The target is a Streptomyces protein containing a barstar (barnase inhibitor) domain, and the sequence used may cover only that domain. Its binding site combines a helical surface with adjoining loops, and the binder is a 117-residue nanobody.

Target sequence: MTGTTYVVRLDGREMGDTDAVFLQFYDRLKLPDYFGWNWNALFDCLRDLHWLPAEHYVLVIEAADEILPGDPAGQRLLFGTLVRAGRRWSRTRRSDGIDLSRLVIVMTCAAASVPDLRQHLRACWDAEGDG

Starting nanobody: EVQLVESGGGLVQPGGSLRLSCVGSGRFRSYLVNGWYRQAPGQEPEFLARIDFRDTTDYADSVKGRFTISRDLAKSTVYLQMDYLKPEDTAVYYCNAISLSSGKEAWGQGTQVTVSS

Backbone model:
Amino acid sequence: MTGTTYVVRLDGREMGDTDAVFLQFYDRLKLPDYFGWNWNALFDCLRDLHWLPAEHYVLVIEAADEILPGDPAGQRLLFGTLVRAGRRWSRTRRSDGIDLSRLVIVMTCAAASVPDLRQHLRACWDAEGDG
Amino acid sequence: EVQLVESGGGLVQPGGSLRLSCVGSGRFRSYLVNGWYRQAPGQEPEFLARIDFRDTTDYADSVKGRFTISRDLAKSTVYLQMDYLKPEDTAVYYCNAISLSSGKEAWGQGTQVTVSS
């Protein structure tokens, strides 16, 4: 039986600019005081999470199609950061063959936005794969 | 772009009170830290009070117990309540706003406070 699961919900409608994005992550994931309020600092926190002891983490980002309106560069940085973190956790392989990804990121959006969001995330995933 | 406008300054007798307001416009909500400073003629600017994104406040020793920073984010307004004013509090008062992600600062043009009998 798996142990503690930490589930957190973020709301893309409340992510209107970069500081608002970081504030939601800071509050909902209880980021440490050394968080540097930049994208690399967010990645470092997301790949670590030691201050939130749990066996599994589920990060639900609702209304992902409404994040950072009018800011495609910021959207790319956020999604790239999330993809980097997800790939970092997914590289762990259990000796018993069970997939050990302890961090799962779930994004929801309006049905009409699903194809564009999926394409954006796939592009970020492909770009991150080279590193 | 953030613009800040201070108001509420004026002439007040020693022992009196004033409430300063600082109204933000533009991308004010992107600037999560707010503060108040003052500068008397020929002096360096002096930090007075700061309120951060969690509404935690910090005060200079010179004004602790007399000054209170607060804000109403729905009105994009930061306040400084000043009680027990002394002639030494005479200065131009400035508010600021600081973006945590960029480090950019926005400043108002100031409001004069004069404490004299």

The site comprises target Thr18, Asp19, Ala20, Phe22, Leu23 and Tyr26 in helices, and Asp17, Asp33, Trp37 and Asn38 in loops. Nanobody numbering is sequential and follows no antibody scheme. All structures and outcomes here are computed predictions, with no binding measured.

In the starting binder's CDR1, Ser30 hydrogen-bonds to target Asp17, and Leu32 rests against target Leu23 and Trp37. Phe53 in CDR2 meets target Tyr26 and Trp37. In CDR3, Ser99, Ser101 and the Leu100 backbone hydrogen-bond to target Asp19, while Leu100 and Ser101 lie against target Trp37 and Phe22, respectively.

## Variant 1: positions 32, 54 and 101

Introduced together, leucine 32 to arginine, arginine 54 to lysine and serine 101 to histidine give a predicted affinity that is greatly improved. Binder His101 keeps the backbone hydrogen bond to target Asp19 and the contact with Phe22. It gives up serine's side-chain bond but reaches target Thr18, Asn38 and, through a hydrogen bond, the Trp37 backbone.

Binder Lys54 forms a salt bridge with target Asp33, where arginine only grazed Tyr26, and binder Arg32 retains target Leu23 but loses Trp37. The broader histidine contact and new charge pair are plausible contributors, though neither is tested alone. This variant becomes the current lead.

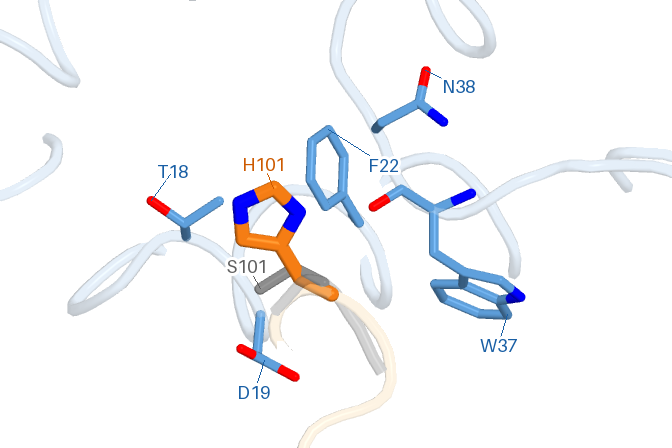
Serine 101 to histidine beside target Thr18, Asp19, Phe22, Trp37 and Asn38, with the old side chain gray, the new one orange and target residues blue. Each close-up shows one of several predicted models, with close polar atoms joined by dashes; the discussion ignores those that don't recur across predictions.

## Variant 2: positions 27 and 99

With arginine 27 to glycine and serine 99 to methionine installed, the nanobody is predicted to be a far inferior binder. Glycine removes a salt bridge to target Asp17, and methionine only brushes target Asp19, to which serine was hydrogen-bonded. Binder Ser30 and Arg32 also lose their partners. Reduced pairing with the aspartates probably contributes, and the current lead stands.

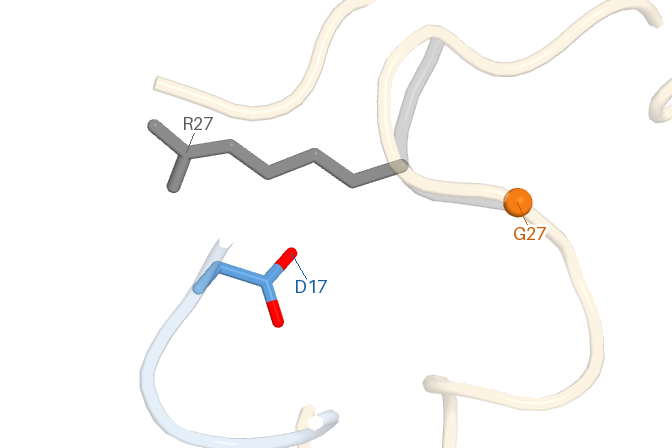
Arginine 27 to glycine beside target Asp17.

## Variant 3: position 100

The modelled consequence of leucine 100 to tyrosine is greatly weakened binding. The leucine sits against target Trp37, with its backbone bonded to Asp19, whereas the variant cannot be placed reliably. A bulky phenol may not fit this space.

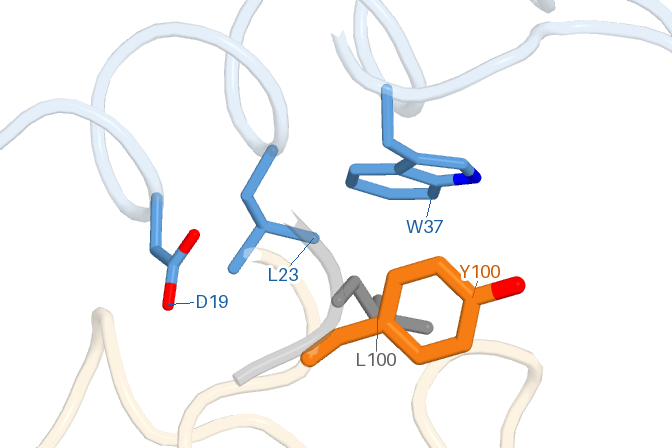
Leucine 100 to tyrosine with target Asp19, Leu23 and Trp37.

## Variant 4: position 100

Set against the current lead, the leucine 100 to phenylalanine variant shows far inferior predicted binding. Again no dependable complex emerges. Since phenylalanine lacks tyrosine's hydroxyl, the ring's size or shape is the likelier difficulty, and leucine stays.

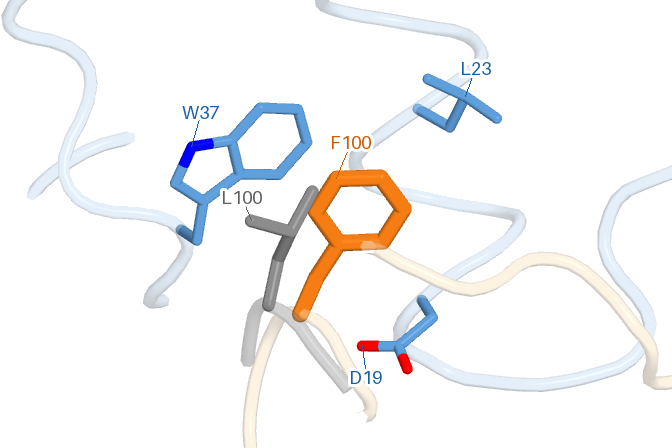
Leucine 100 to phenylalanine with target Asp19, Leu23 and Trp37.

## Variant 5: position 53

Phenylalanine 53 to valine is expected to raise affinity. Valine still contacts target Tyr26 and Trp37, although binder Leu100 loses its backbone bond to Asp19 and binder His101 leaves Asn38. These contacts do not explain the gain; a compact side chain may simply sit more easily against the target's rings. Val53 is carried forward.

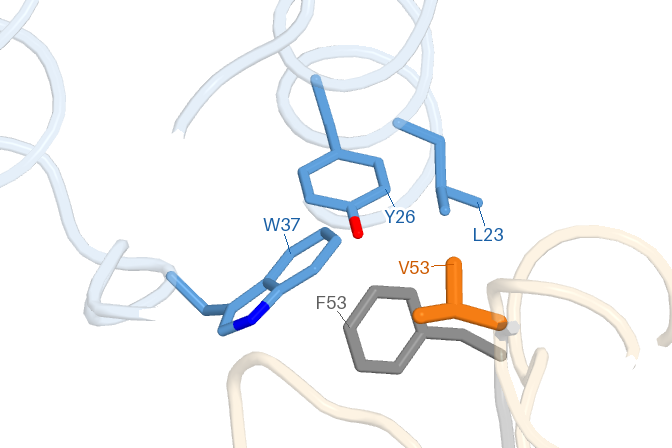
Phenylalanine 53 to valine with target Leu23, Tyr26 and Trp37.

## Variant 6: positions 53 and 100

The variant combining valine 53 to arginine with leucine 100 to tyrosine is predicted to perform far worse than the current lead. Both aliphatic contacts with target Trp37 are replaced, and the binding mode is unresolved. Tyrosine was already unfavorable alone, so arginine's share is unknown.

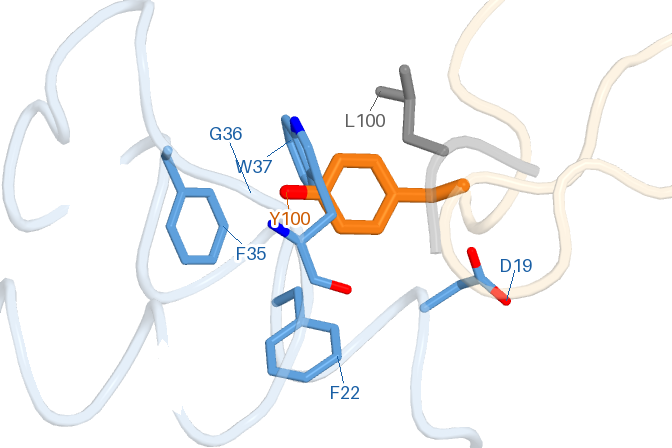
Leucine 100 to tyrosine, overlaid on the earlier design's pose, with target Asp19, Phe22, Phe35, Gly36 and Trp37.

## Variant 7: positions 30, 53 and 101

Introducing serine 30 to valine, valine 53 to leucine and histidine 101 to lysine severely compromises predicted affinity. No trustworthy arrangement is obtained. Valine cannot reproduce serine's side-chain hydrogen bond to target Asp17, leucine adds bulk near target Tyr26, and lysine lacks a ring to set against target Phe22. Any of these could matter, and none is kept.

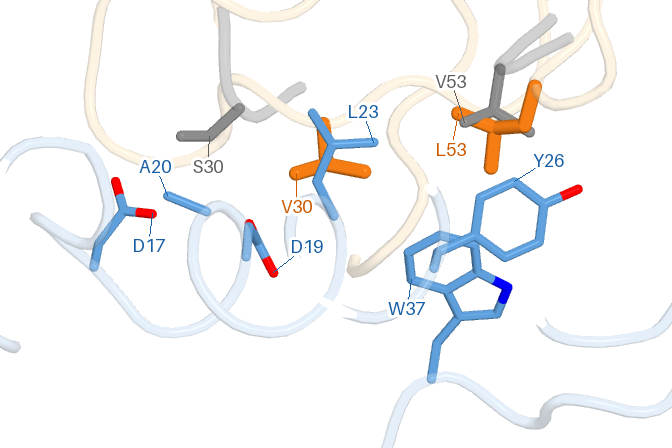
Valine 53 to leucine and serine 30 to valine with target Asp17, Asp19, Ala20, Leu23, Tyr26 and Trp37.

## Variant 8: positions 30 and 104

With serine 30 to asparagine and lysine 104 to glutamate in place, the nanobody is modelled as a superior binder. Its Asn30 preserves the hydrogen bond to target Asp17 and extends to Ala20 and Leu23, while binder Tyr31 settles against target Asp19. Binder position 104 makes no persistent contact before or after. The added packing is the more visible explanation, but a charge effect cannot be excluded. Both substitutions enter the current lead.

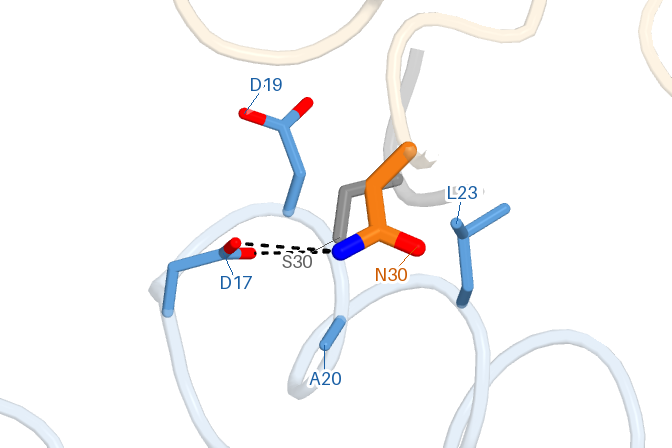
Serine 30 to asparagine with target Asp17, Asp19, Ala20 and Leu23.

## Variant 9: position 99

The computed consequence of serine 99 to lysine is weakened binding. Lysine forms a salt bridge with target Asp17 and touches Asp19 without serine's hydrogen bond. Other contacts appear, including a salt bridge from binder Arg32 to target Asp27, but binder Asn30 loses Asp17, Ala20 and Leu23. The new charge pairs apparently fail to repay these losses, and serine is retained.

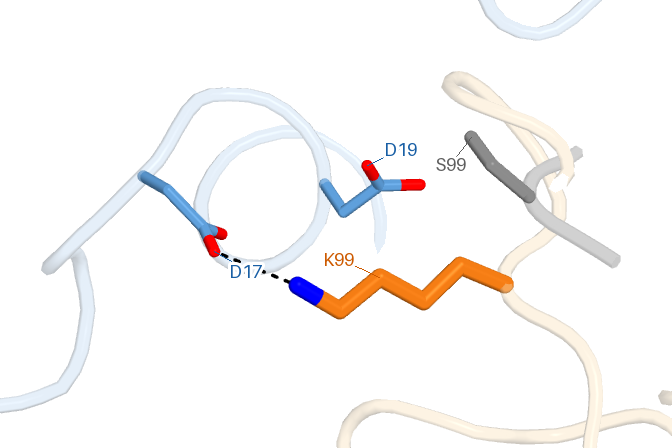
Serine 99 to lysine with target Asp17 and Asp19.

## Variant 10: position 100

Compared with the current lead, which now carries Asn30, Val53 and Glu104, leucine 100 to phenylalanine gives far inferior computed binding. The variant has no reliable placement, suggesting that the intervening substitutions have not made room for a ring beside target Trp37.

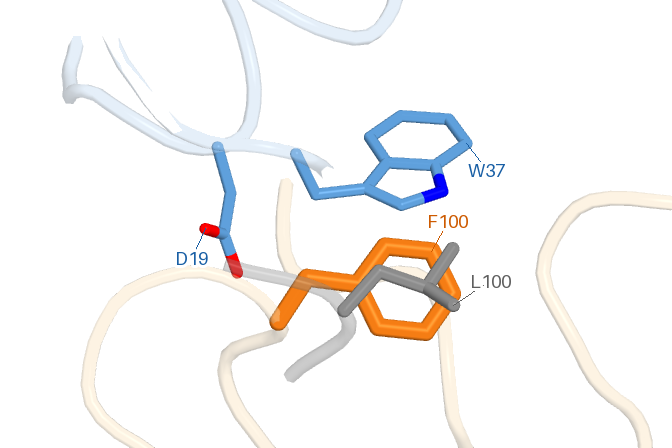
Leucine 100 to phenylalanine with target Asp19 and Trp37.

## Variant 11: positions 31 and 99

Tyrosine 31 to leucine with serine 99 to tyrosine is expected to lower affinity sharply. Binder Leu31 leaves target Asp19 and only skims Leu23, while binder Arg32 shifts from Leu23 to Asp19. Binder Tyr99 lies against that aspartate without a hydrogen bond. Although binder Leu100 regains its backbone bond, the rearranged surroundings seem to suit Asp19 less well.

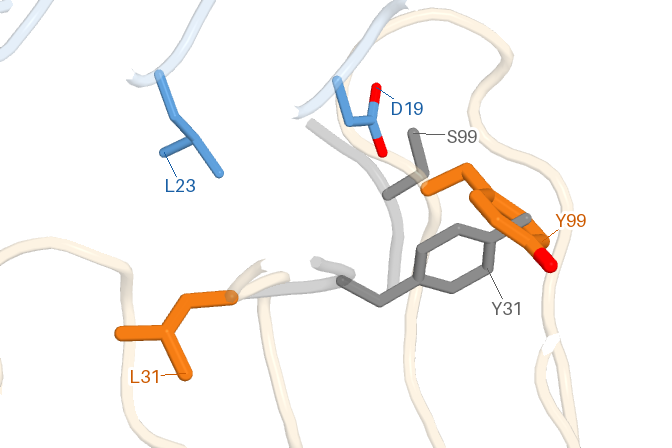
Serine 99 to tyrosine and tyrosine 31 to leucine with target Asp19 and Leu23.

## Variant 12: positions 53 and 100

The variant carrying valine 53 to tryptophan and leucine 100 to isoleucine performs far worse than the current lead in the prediction. Its orientation on the target is uncertain. Both replacements are hydrophobic, so size or branching may matter around target Trp37, but their effects cannot be separated.

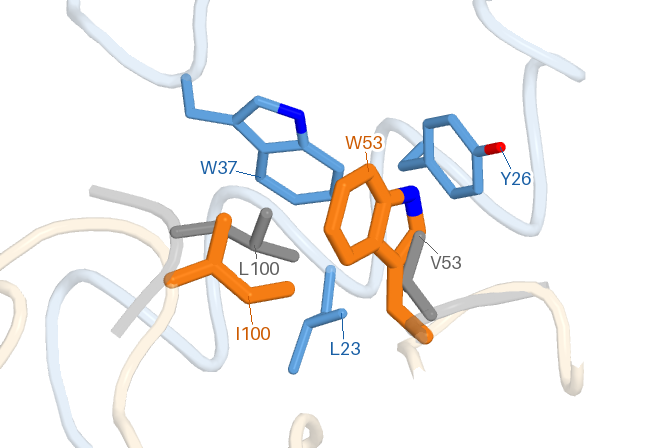
Valine 53 to tryptophan and leucine 100 to isoleucine with target Leu23, Tyr26 and Trp37.

## Variant 13: position 100

Introduced alone, leucine 100 to aspartate leaves predicted affinity severely compromised. No credible complex results. The substitution would replace a nonpolar partner of target Trp37 with a negative charge near target Asp19, probably costing packing and adding repulsion.

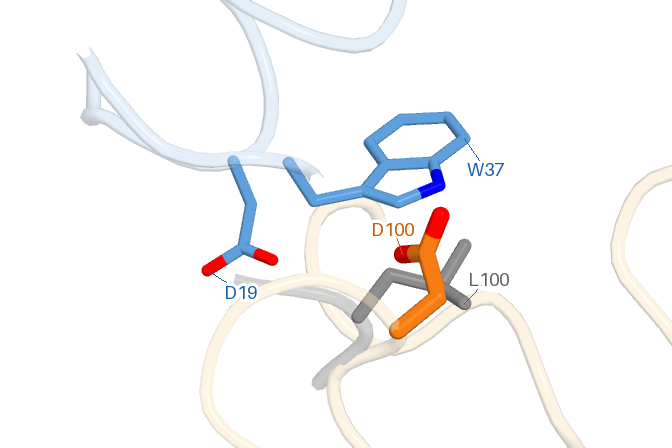
Leucine 100 to aspartate, overlaid on the earlier design's pose, with target Asp19 and Trp37.

## Variant 14: positions 31 and 54

With tyrosine 31 to leucine and lysine 54 to glutamine installed, the nanobody is expected to be a much poorer binder. Its Gln54 trades the salt bridge with target Asp33 for a hydrogen bond to Tyr26. Binder Leu31 disengages, and Asn30 loses its bond to target Asp17. New contacts from binder Leu100 and His101 apparently do not compensate.

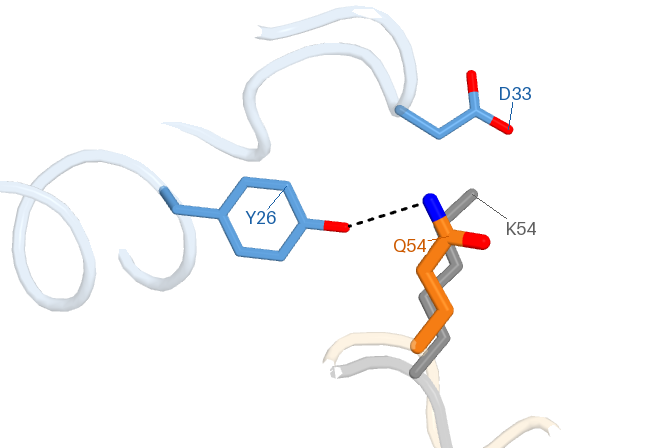
Lysine 54 to glutamine with target Tyr26 and Asp33.

## Variant 15: position 31

The predicted result of tyrosine 31 to aspartate is greatly weakened binding. The ring that lay against target Asp19 is gone, and the complex is poorly defined. Repulsion between the carboxylates may compound the lost contact.

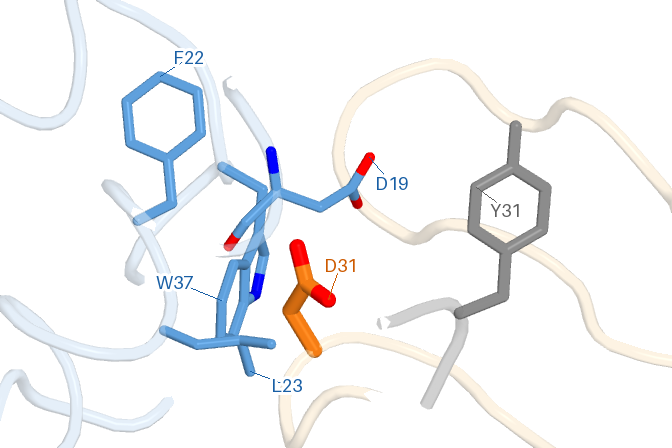
Tyrosine 31 to aspartate, overlaid on the earlier design's pose, with target Asp19, Phe22, Leu23 and Trp37.

## Variant 16: positions 99 and 100

Set against the current lead, serine 99 to asparagine with leucine 100 to alanine gives far inferior modelled binding. No reliable geometry is available. Alanine may be too short to cover target Trp37, and asparagine may not reproduce serine's bond to target Asp19.

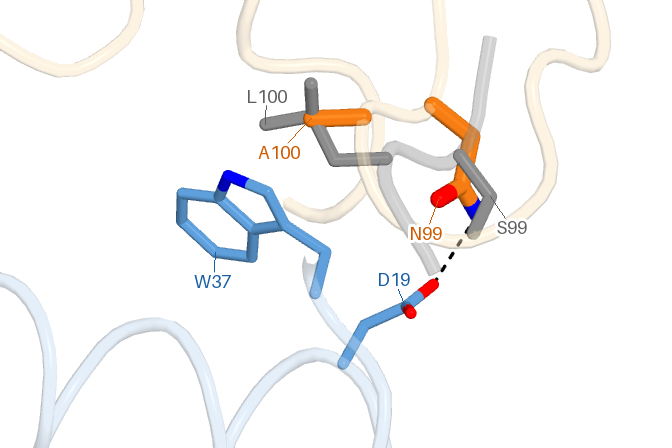
Leucine 100 to alanine and serine 99 to asparagine with target Asp19 and Trp37.

## Overall design and target preferences

Variant 8 is the best design, carrying Asn30, Arg32, Val53, Lys54, His101 and Glu104. Its predicted binding is far better than that of the starting nanobody, with moderate confidence in the interface.

Final sequence: EVQLVESGGGLVQPGGSLRLSCVGSGRFRNYRVNGWYRQAPGQEPEFLARIDVKDTTDYADSVKGRFTISRDLAKSTVYLQMDYLKPEDTAVYYCNAISLHSGEEAWGQGTQVTVSS

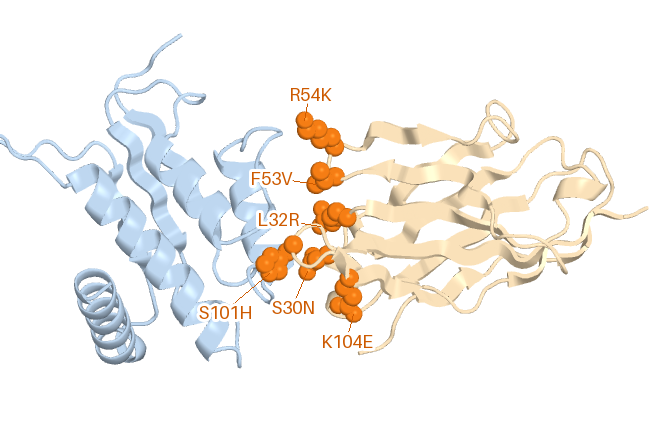
The final complex, with the target pale blue, the binder pale orange and side chains that differ from the start as orange spheres.

The predictions favor aliphatic side chains against target Trp37, specifically valine at binder position 53 and leucine at 100. Around them, they favor partners for the target's aspartates: a neutral hydrogen-bonding asparagine at 30 for Asp17, a small serine at 99 and a tyrosine ring at 31 for Asp19, and a positive lysine at 54 for Asp33. Binder His101 covers target Thr18 and Phe22, and binder Arg32 covers Leu23. Support for the choices at 30, 32, 54 and 101 comes only from combined substitutions.

The clearest substitutions to avoid are phenylalanine, tyrosine or aspartate at 100, aspartate at 31 and, less severely, lysine at 99, where added salt bridges come at the expense of existing hydrogen bonds and packing.